Engineer: The target is Endoribonuclease L-PSP from Pseudomonadota: MSQITRIGTTARWSDVVIHNGTLYVVEVPATLEADLQSQTREVLTSLTRLLEENGSGVDKIVMATIYLKEIGDIAAFNELWDAWLPAGTAPVRCCVQARLAHDDYKVEIQLTAAV

The starting antibody Fv, numbered sequentially along each chain, is: VH: EVQLVQSGAEVKKPGESLKISCKGSGYISTNVKYGWVRQMPGKGLEWMGDIVLLSLKTYYSEKFKVQVTISADKSISTAYLQWSSLKASDTAMYYCARNRKRNLHQYPYWGQGTLVTVSS VL: DIVMTQTPLSLSVTPGQPASISCRSSQSLVNSNGYTFLHWYLQKPGQSPQLLIYEASWRGEGVPDRFSGSGSGTDFTLKISRVEAEDVGVYYCMQSKRRPYTFGQGTKVEIK

This is the structural model for those sequences.
């Protein structure tokens, strides 16, 4: 019997959900005044910690969806993303422009990872 | 459940240094901000500044930016408020407060407060 | 800095009667996505502040439905439909649209 583990649960969302050996996580920046690069570093650093604290890791990411406020930022985003990934471990990936829930978010990342 | 536990009350003399703490317990996302709020005796609430826990980036209200130092230790989810030289006018209750992540629910979590008394 | 002005500064209410508190900001608290960065807190005697209303109109966790918030732009109202003894304290509005974050002066609510 597989249980659903929920971490950081509010009435509207959970920070992390684990089910059937799969971890689901979404992260947003904390520093709204910061540029795309700084916000991306915040999000990637937070995702690393959330993955590792829950039996996963950056090398275990299966699927990633990246939402950018401005698609013109994709090259700057990719520079940080590519450096963050261990060699040979890139997930399936989608990177799209979206209007995000907070006007000052420049990036939001959704991941699915193996545990 | 997120809980913020502050260090205990302090009685100090003018000119002494002080560092008070605010430790988050329960589930703590590192992608959060800790704020410090002063309440002078019989007065209202004054926002002093905040720190982004993950980046350690600090922001101060102009009134407080040379008066105090805000810092944090992200490995133990603890924020600090610090004076190098206390004045009698620093006598107040000091609260820490934390946002819920995603920046949409400002300060749903508050510490119990730290009373700082500075007198000769 | 965005200035927050509350009225009245003191309010004495018969139990079971409604109360209304106004908060006005010197600048709009609404961003281009329509989010409102105005929050209400209650500080009961001897306690830490607690969140009542976030984003002008949404009740915080565990907050009774007799509390409601309304308004937009620069003018906001907190209403208590029926004041109870446990509602005594000082009510603050706060803006979080722009640093430094700022509070209103507080409205002391008492039972007469």
């Amino acid at each position: 019997m597989s249980q659903i583990t929920r971490i950081g649960t509010t009435a509207r969302w959970s920070d992390v959900v684990i089910h059937n050996g799969t971890l689901y996580v979404v992260e947003v920046p904390a520093t709204l005044e910061a540029d795309l690069q700084s916000q991306t570093r915040e999000v990637l650093t937070s995702l690393t910690r959330l993955l590792e604290e829950n039996g996963s890791g950056v090398d275990k990411i299966v699927m990633a969806t990246i939402y950018l406020k401005e698609i013109g930022d994709i090259a700057a985003f990719n520079e940080l993303w590519d450096a963050w990934l261990p060699a040979g471990t890139a997930p399936v990936r989608c990177c799209v422009q979206a209007r995000l829930a907070h006007d000052d978010y420049k990036v939001e990342i959704q991941l699915t990872a193996a545990v | 459940e997120v809980q913020l536990v502050q260090s205990g009350a302090e009685v100090k003399k003018p000119g002494e240094s002080l560092k008070i703490s605010c430790k988050g317990s329960g589930y703590i996302s590192t992608n959060v901000k800790y704020g410090w709020v002063r309440q002078m005796p019989g007065k209202g609430l004054e926002w002093m500044g905040d720190i982004v826990l993950l980046s350690l980036k600090t922001y101060y209200s102009e009134k407080f930016k040379v008066q105090v130092t805000i810092s944090a230790d992200k490995s133990i989810s603890t924020a600090y408020l610090q004076w190098s030289s206390l004045k009698a006018s620093d006598t107040a209750m000091y609260y820490c407060a934390r946002n819920r992540k995603r920046n949409l629910h400002q300060y749903p979590y508050w510490g119990q407060g730290t009373l700082v008394t500075v007198s000769s | 800095d965005i200035v927050m002005t509350q009225t009245p500064l003191s309010l004495s209410v018969t139990p079971g009667q409604p109360a209304s508190i106004s908060c006005r900001s010197s600048q709009s608290l609404v961003n281009s996505n329509g989010y409102t960065f105005l929050h209400w807190y209650l500080q009961k005697p001897g306690q830490s502040p607690q969140l009542l209303i976030y984003e002008a109109s949404w009740r915080g966790e565990g907050v009774p439905d007799r509390f409601s918030g309304s308004g937009s732009g620069t003018d906001f109202t907190l209403k208590i439909s029926r004041v109870e003894a446990e509602d005594v304290g000082v009510y603050y509005c706060m803006q979080s649209k722009r640093r430094p974050y700022t509070f209103g002066q507080g409205t002391k609510v008492e039972i007469k």

Analyst: All structures and outcomes here are computed predictions, and none has been checked by experiment.

Engineer: Suppose heavy-chain L54R were present. Would the antibody become a poorer binder?

Analyst: Yes, it is predicted to be poorer. In the parent, L54 in CDR-H2 rests against the target's helix at T45 and S46. With arginine, no reliable pose emerges. A long, positive side chain may be unwelcome near target R49, though that is only an inference. Leucine stays.

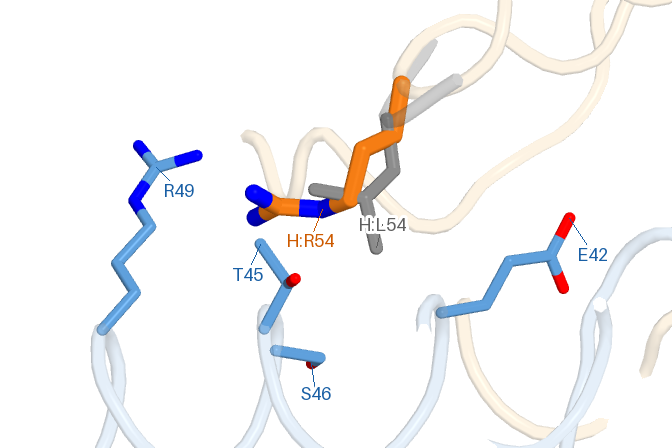
Heavy-chain L54R near target E42, T45, S46 and R49, with the old side chain gray, the new one orange and target residues blue. These views use one predicted model apiece and draw its polar contacts as dashes; a bond that most other predictions lack is treated as absent in the text.

Engineer: What happens to affinity when light-chain F37R is introduced?

Analyst: Predicted affinity falls, so the parent stands. F37 in CDR-L1 lies against target H102, whereas the mutant cannot be placed on the target with confidence. Putting a charge where a nonpolar ring sits may disturb that contact or the loop itself.

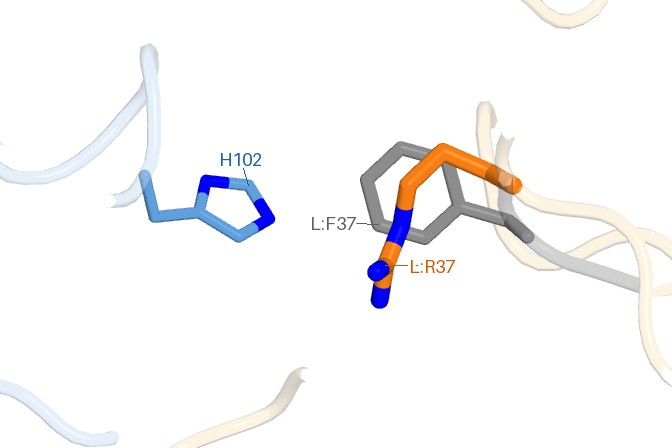
Light-chain F37R beside target H102.

Engineer: Is the antibody a worse binder than the parent after light-chain N33D?

Analyst: No, it is predicted to bind about the same. N33 in CDR-L1 hydrogen-bonds to target R99 and the L100 backbone and touches D103. Aspartate instead bonds to the backbone of target D103, but sits near its negative charge. Light-chain Y35 also gains contact with target H102. Gains and losses seem to cancel, and the change is not kept.

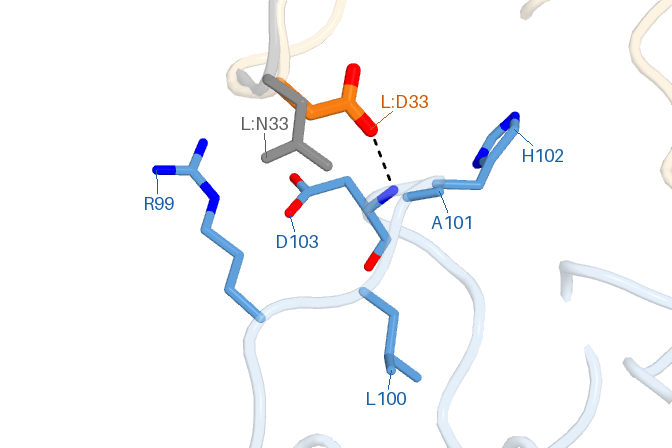
Light-chain N33D with the target loop from R99 to D103.

Engineer: True or false: heavy-chain T30I and H105F with light-chain N31R would boost affinity.

Analyst: True, predicted affinity goes up, and this mutant becomes the parent. In CDR-H3, H105 has no stable contact, while phenylalanine settles against target L32 and H102, plausibly burying nonpolar surface. In CDR-H1, isoleucine touches target R49 just as threonine does. Light-chain position 31 only grazes target H102 and D103 either way.

Elsewhere, heavy-chain V52, S55 and K57 gain contacts with target T31, and light-chain N33 loses its hydrogen bond to target R99. This mutant alone cannot show which change deserves the credit.

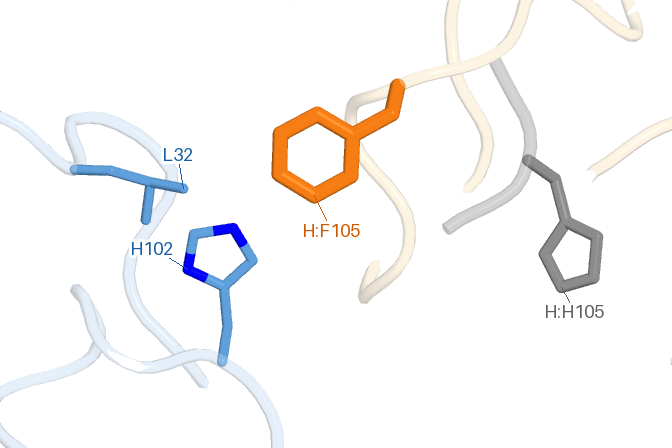
Heavy-chain H105F with target L32 and H102, the old binder laid onto the new pose.

Engineer: Is heavy-chain N103V favourable or unfavourable for binding?

Analyst: Unfavourable, by prediction, so asparagine stays. N103 in CDR-H3 leans on target W13, and valine finds no lasting partner. Heavy-chain V52, S55 and K57 also lose contacts with target A30 and T31. New light-chain links, from R31 to target D104 and from S32 to target R99, apparently do not compensate.

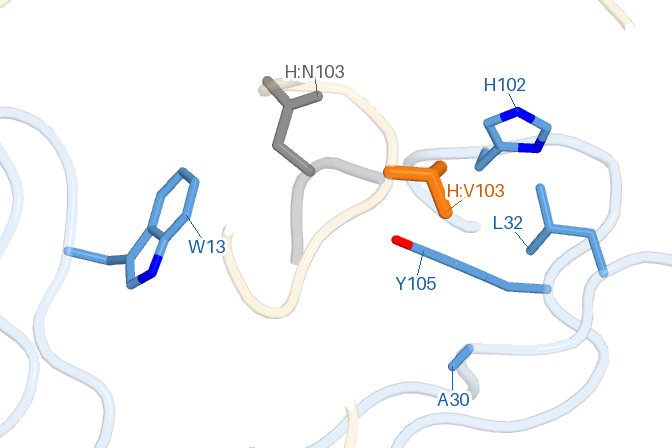
Heavy-chain N103V among target W13, A30, L32, H102 and Y105.

Engineer: Suppose heavy-chain N31T, L54K and S55K were present. Would binding be poorer?

Analyst: Yes, the prediction is far poorer, and none is kept. In the parent, N31 touches target E27 and S46 and hydrogen-bonds to the V28 backbone. L54 meets target E42 and T45, and S55 bonds to target T31. The mutant has no dependable pose. Its changes may disrupt a close-fitting patch, but the blame cannot be divided.

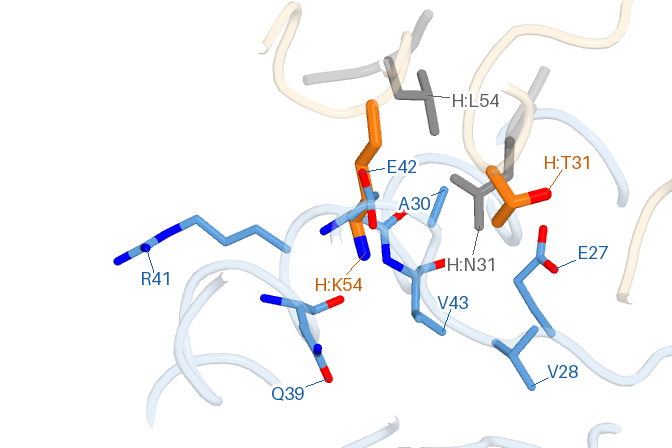
Heavy-chain N31T and L54K laid onto the parent's pose, near target E27, V28, A30 and E42.

Engineer: What happens to affinity with heavy-chain I28L and S55N plus light-chain N33L?

Analyst: Computed affinity falls, and the parent is retained. Heavy-chain position 28 loses its contact with target L50, while N55 keeps a hydrogen bond to target T31 and adds one to E42. Light-chain L33 presses on target R99 and A101, where asparagine only brushes A101. Among other shifts, heavy-chain V52 leaves target A30 and T31. The lost packing may outweigh the additions, though no single change is isolated.

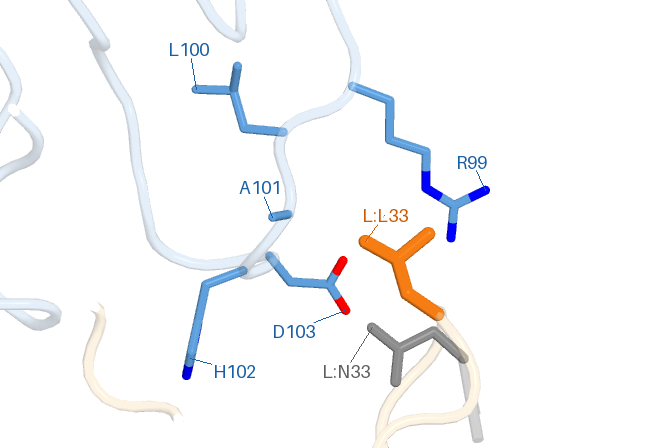
Light-chain N33L with target R99, L100, A101, H102 and D103.

Engineer: Does the antibody bind worse than the parent after light-chain W58Y?

Analyst: No, modelled binding is about the same. Either aromatic ring at this CDR-L2 position only skims target R12, so there seems little to gain or lose. Tryptophan stays.

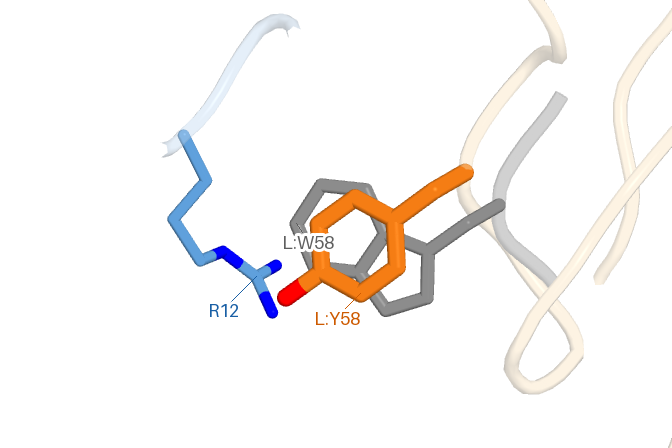
Light-chain W58Y beside target R12.

Engineer: True or false: heavy-chain I28K would boost affinity.

Analyst: False; predicted affinity goes down. I28 in CDR-H1 makes a nonpolar contact with target L50 that lysine, like leucine earlier, fails to hold. Heavy-chain V52 and K57 also leave target T31, although polar links appear elsewhere, including one from heavy-chain N31 to target E27. Isoleucine's shape may matter as well as its hydrophobicity, and it remains.

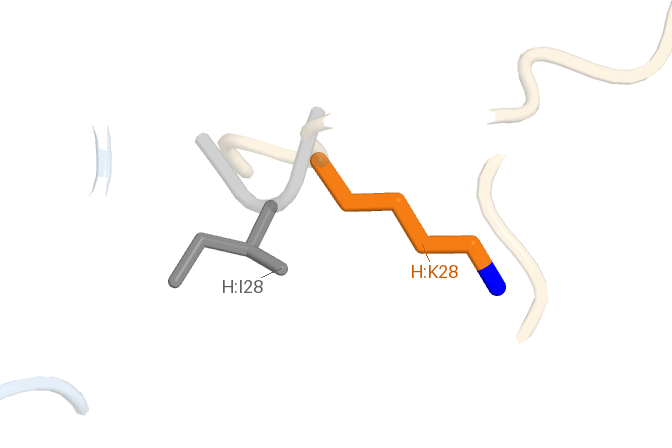
Heavy-chain I28K, the old binder laid onto the new pose, with no target residue close enough to draw.

Engineer: State whether heavy-chain S55T is favourable or unfavourable for binding.

Analyst: Strongly unfavourable in the prediction. S55 in CDR-H2 hydrogen-bonds to target T31. Threonine retains a hydroxyl, yet the mutant yields no trustworthy pose. Its extra methyl group may crowd the site or bend the loop, which would fit the poorer mutants carrying lysine or asparagine here. Serine stays.

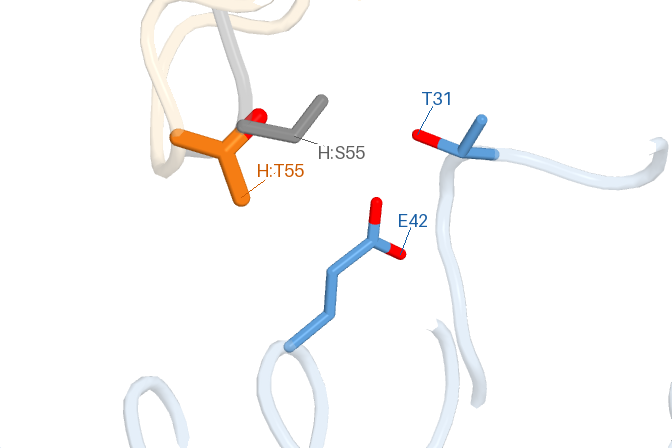
Heavy-chain S55T with target T31 and E42.

Engineer: Suppose heavy-chain I30L, R100E and F105I were present. Would this be a poorer binder?

Analyst: Yes, a poorer one is predicted, so the parent stands. L30 still touches target R49, position 100 moves from target T10 to W13, and I105 loses phenylalanine's hold on target L32 and H102. The whole pose shifts: heavy-chain K33 gains a salt bridge to target E33, while heavy-chain N31, V52 and L54 lose contacts. Removing the ring may contribute, but so may the charge reversal or the leucine.

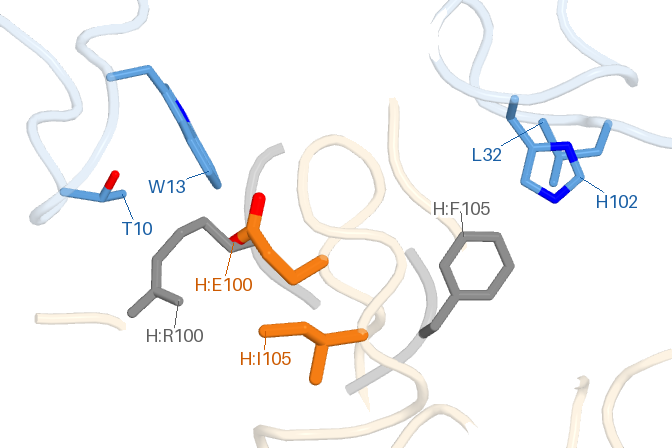
Heavy-chain R100E and F105I with target T10, W13, L32 and H102.

Engineer: What happens to affinity when heavy-chain L54N is introduced?

Analyst: Predicted affinity rises, making this the new parent. Leucine simply rests on target E42 and T45. Asparagine keeps the E42 contact and hydrogen-bonds to that residue's backbone. Heavy-chain I30 now also reaches target T45 and S46, and heavy-chain Y27 reaches target L50. A compact, neutral amide seems to seat the antibody against the helix in a way that the long, charged arginine does not.

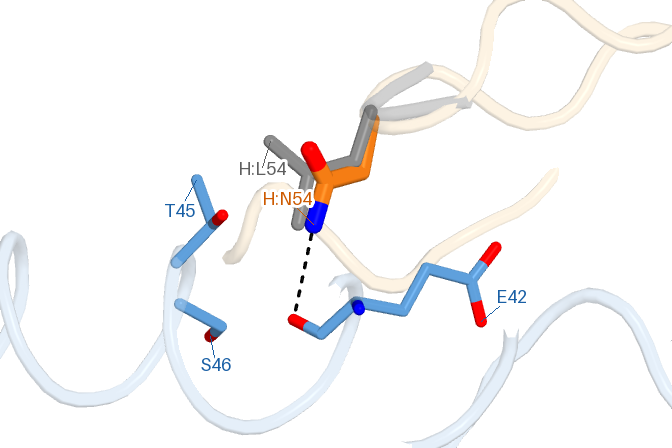
Heavy-chain L54N with target E42, T45 and S46.

Engineer: Is binding worse than this parent's after light-chain F37I?

Analyst: No, it is expected to be about the same. By now F37 only brushes target H102, and isoleucine makes no persistent contact. Taken with the arginine mutant, this suggests that nonpolar character matters more here than the ring. The parent keeps phenylalanine.

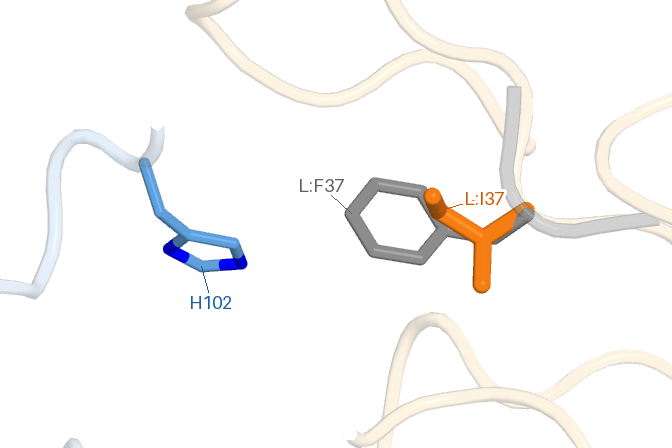
Light-chain F37I beside target H102.

Engineer: True or false: heavy-chain I30T would boost affinity.

Analyst: False; computed affinity drops sharply. Isoleucine spans target T45, S46 and R49, whereas threonine, the starting residue, holds only R49. Heavy-chain R102 also loses its salt bridge with target E108. This reversal isolates position 30 and suggests that its broader nonpolar cover of the helix matters greatly in this parent. Isoleucine stays.

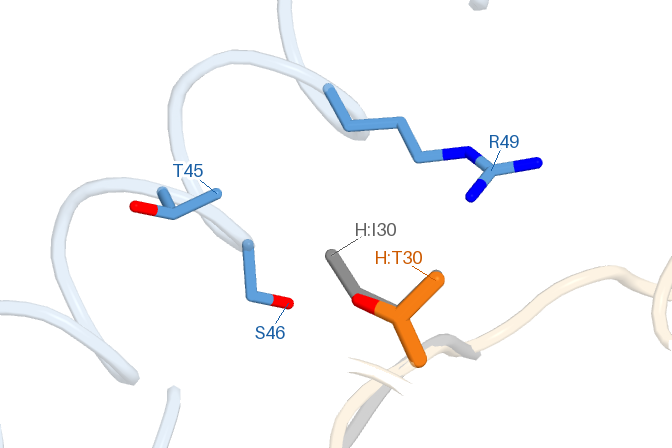
Heavy-chain I30T with target T45, S46 and R49.

Engineer: Are heavy-chain S29R and L104W with light-chain R99Y favourable or unfavourable together?

Analyst: Very unfavourable, as modelled, and none is carried forward. Heavy-chain S29 hardly reaches target E27 and S46, while arginine forms salt bridges with target D15 and E27. Heavy-chain L104 sits on target A30 and L32; tryptophan keeps L32 and trades A30 for packing and a hydrogen bond with target Y105.

However, light-chain Y99 loses arginine's salt bridge to target E33, and heavy-chain Y27, N31 and V52 lose contacts. The bulkier residues may make their bonds at the expense of the surrounding fit, but the individual effects are unresolved.

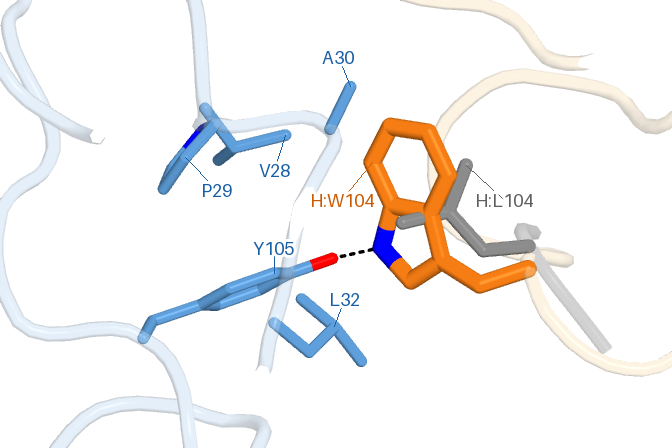
Heavy-chain L104W among target V28, P29, A30, L32 and Y105.

Engineer: Suppose heavy-chain K57Y were present. Would the antibody become a poorer binder?

Analyst: No, it is predicted to be a better one, and the change is kept. K57 in CDR-H2 touches target T31, while tyrosine lies against both T31 and E33. The broad ring probably covers this loop better than flexible lysine, which shows no salt bridge to E33 despite its charge.

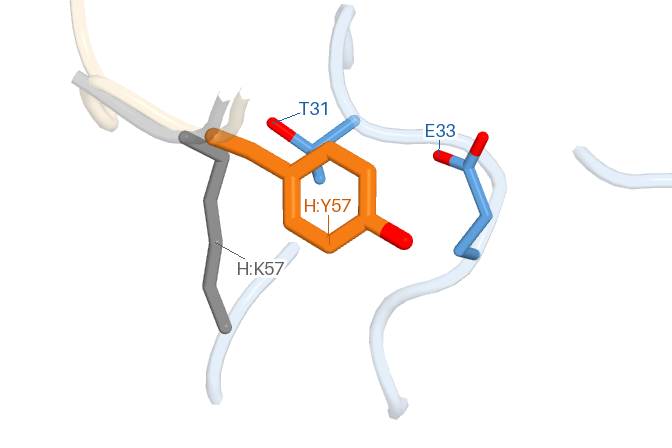
Heavy-chain K57Y with target T31 and E33.

Engineer: Which design is best overall?

Analyst: That last mutant, which carries heavy-chain T30I, L54N, K57Y and H105F with light-chain N31R. It is predicted to bind far better than the start, with a confidently modelled interface. Its sequence is: VH: EVQLVQSGAEVKKPGESLKISCKGSGYISINVKYGWVRQMPGKGLEWMGDIVLNSLYTYYSEKFKVQVTISADKSISTAYLQWSSLKASDTAMYYCARNRKRNLFQYPYWGQGTLVTVSS VL: DIVMTQTPLSLSVTPGQPASISCRSSQSLVRSNGYTFLHWYLQKPGQSPQLLIYEASWRGEGVPDRFSGSGSGTDFTLKISRVEAEDVGVYYCMQSKRRPYTFGQGTKVEIK

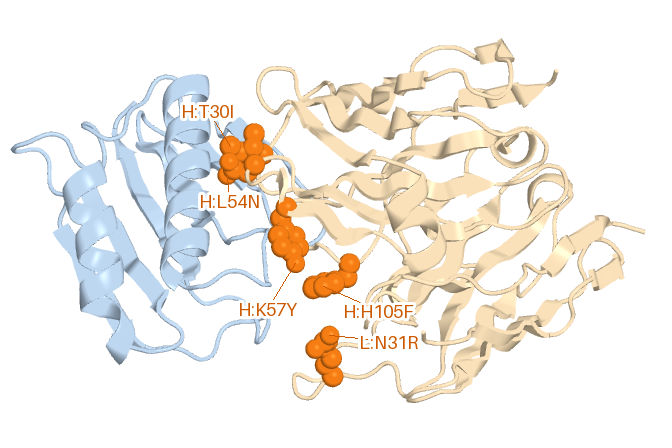
The final complex, target pale blue and binder pale orange, with side chains that differ from the start as orange spheres.

Engineer: What does this target want from a binder?

Analyst: The predictions favour an interface carried mainly by the heavy chain. Along the target helix from E42 to L50, they prefer isoleucine at heavy-chain positions 28 and 30 and a compact hydrogen-bonding residue at 54. Against the target loop from A30 to E33, they favour a small serine at heavy-chain 55, tyrosine at 57, and nonpolar V52, L104 and F105, although those last three are never tested alone.

Polar contacts complete the modelled interface. Heavy-chain Y27 and N31 hydrogen-bond to target D15 and the V28 backbone, respectively. Heavy-chain K101 and R102 and light-chain R99 pair with target E27, E108 and E33, in that order. Light-chain positions 33, 37 and 58 each tolerate a conservative or nonpolar replacement without gain.

The predictions argue against positive charge at heavy-chain 28 or 54 or light-chain 37, extra bulk at heavy-chain 55, and valine in place of heavy-chain N103 beside target W13. They favour new contacts that leave the existing fit on the target's helix and T31 loop intact.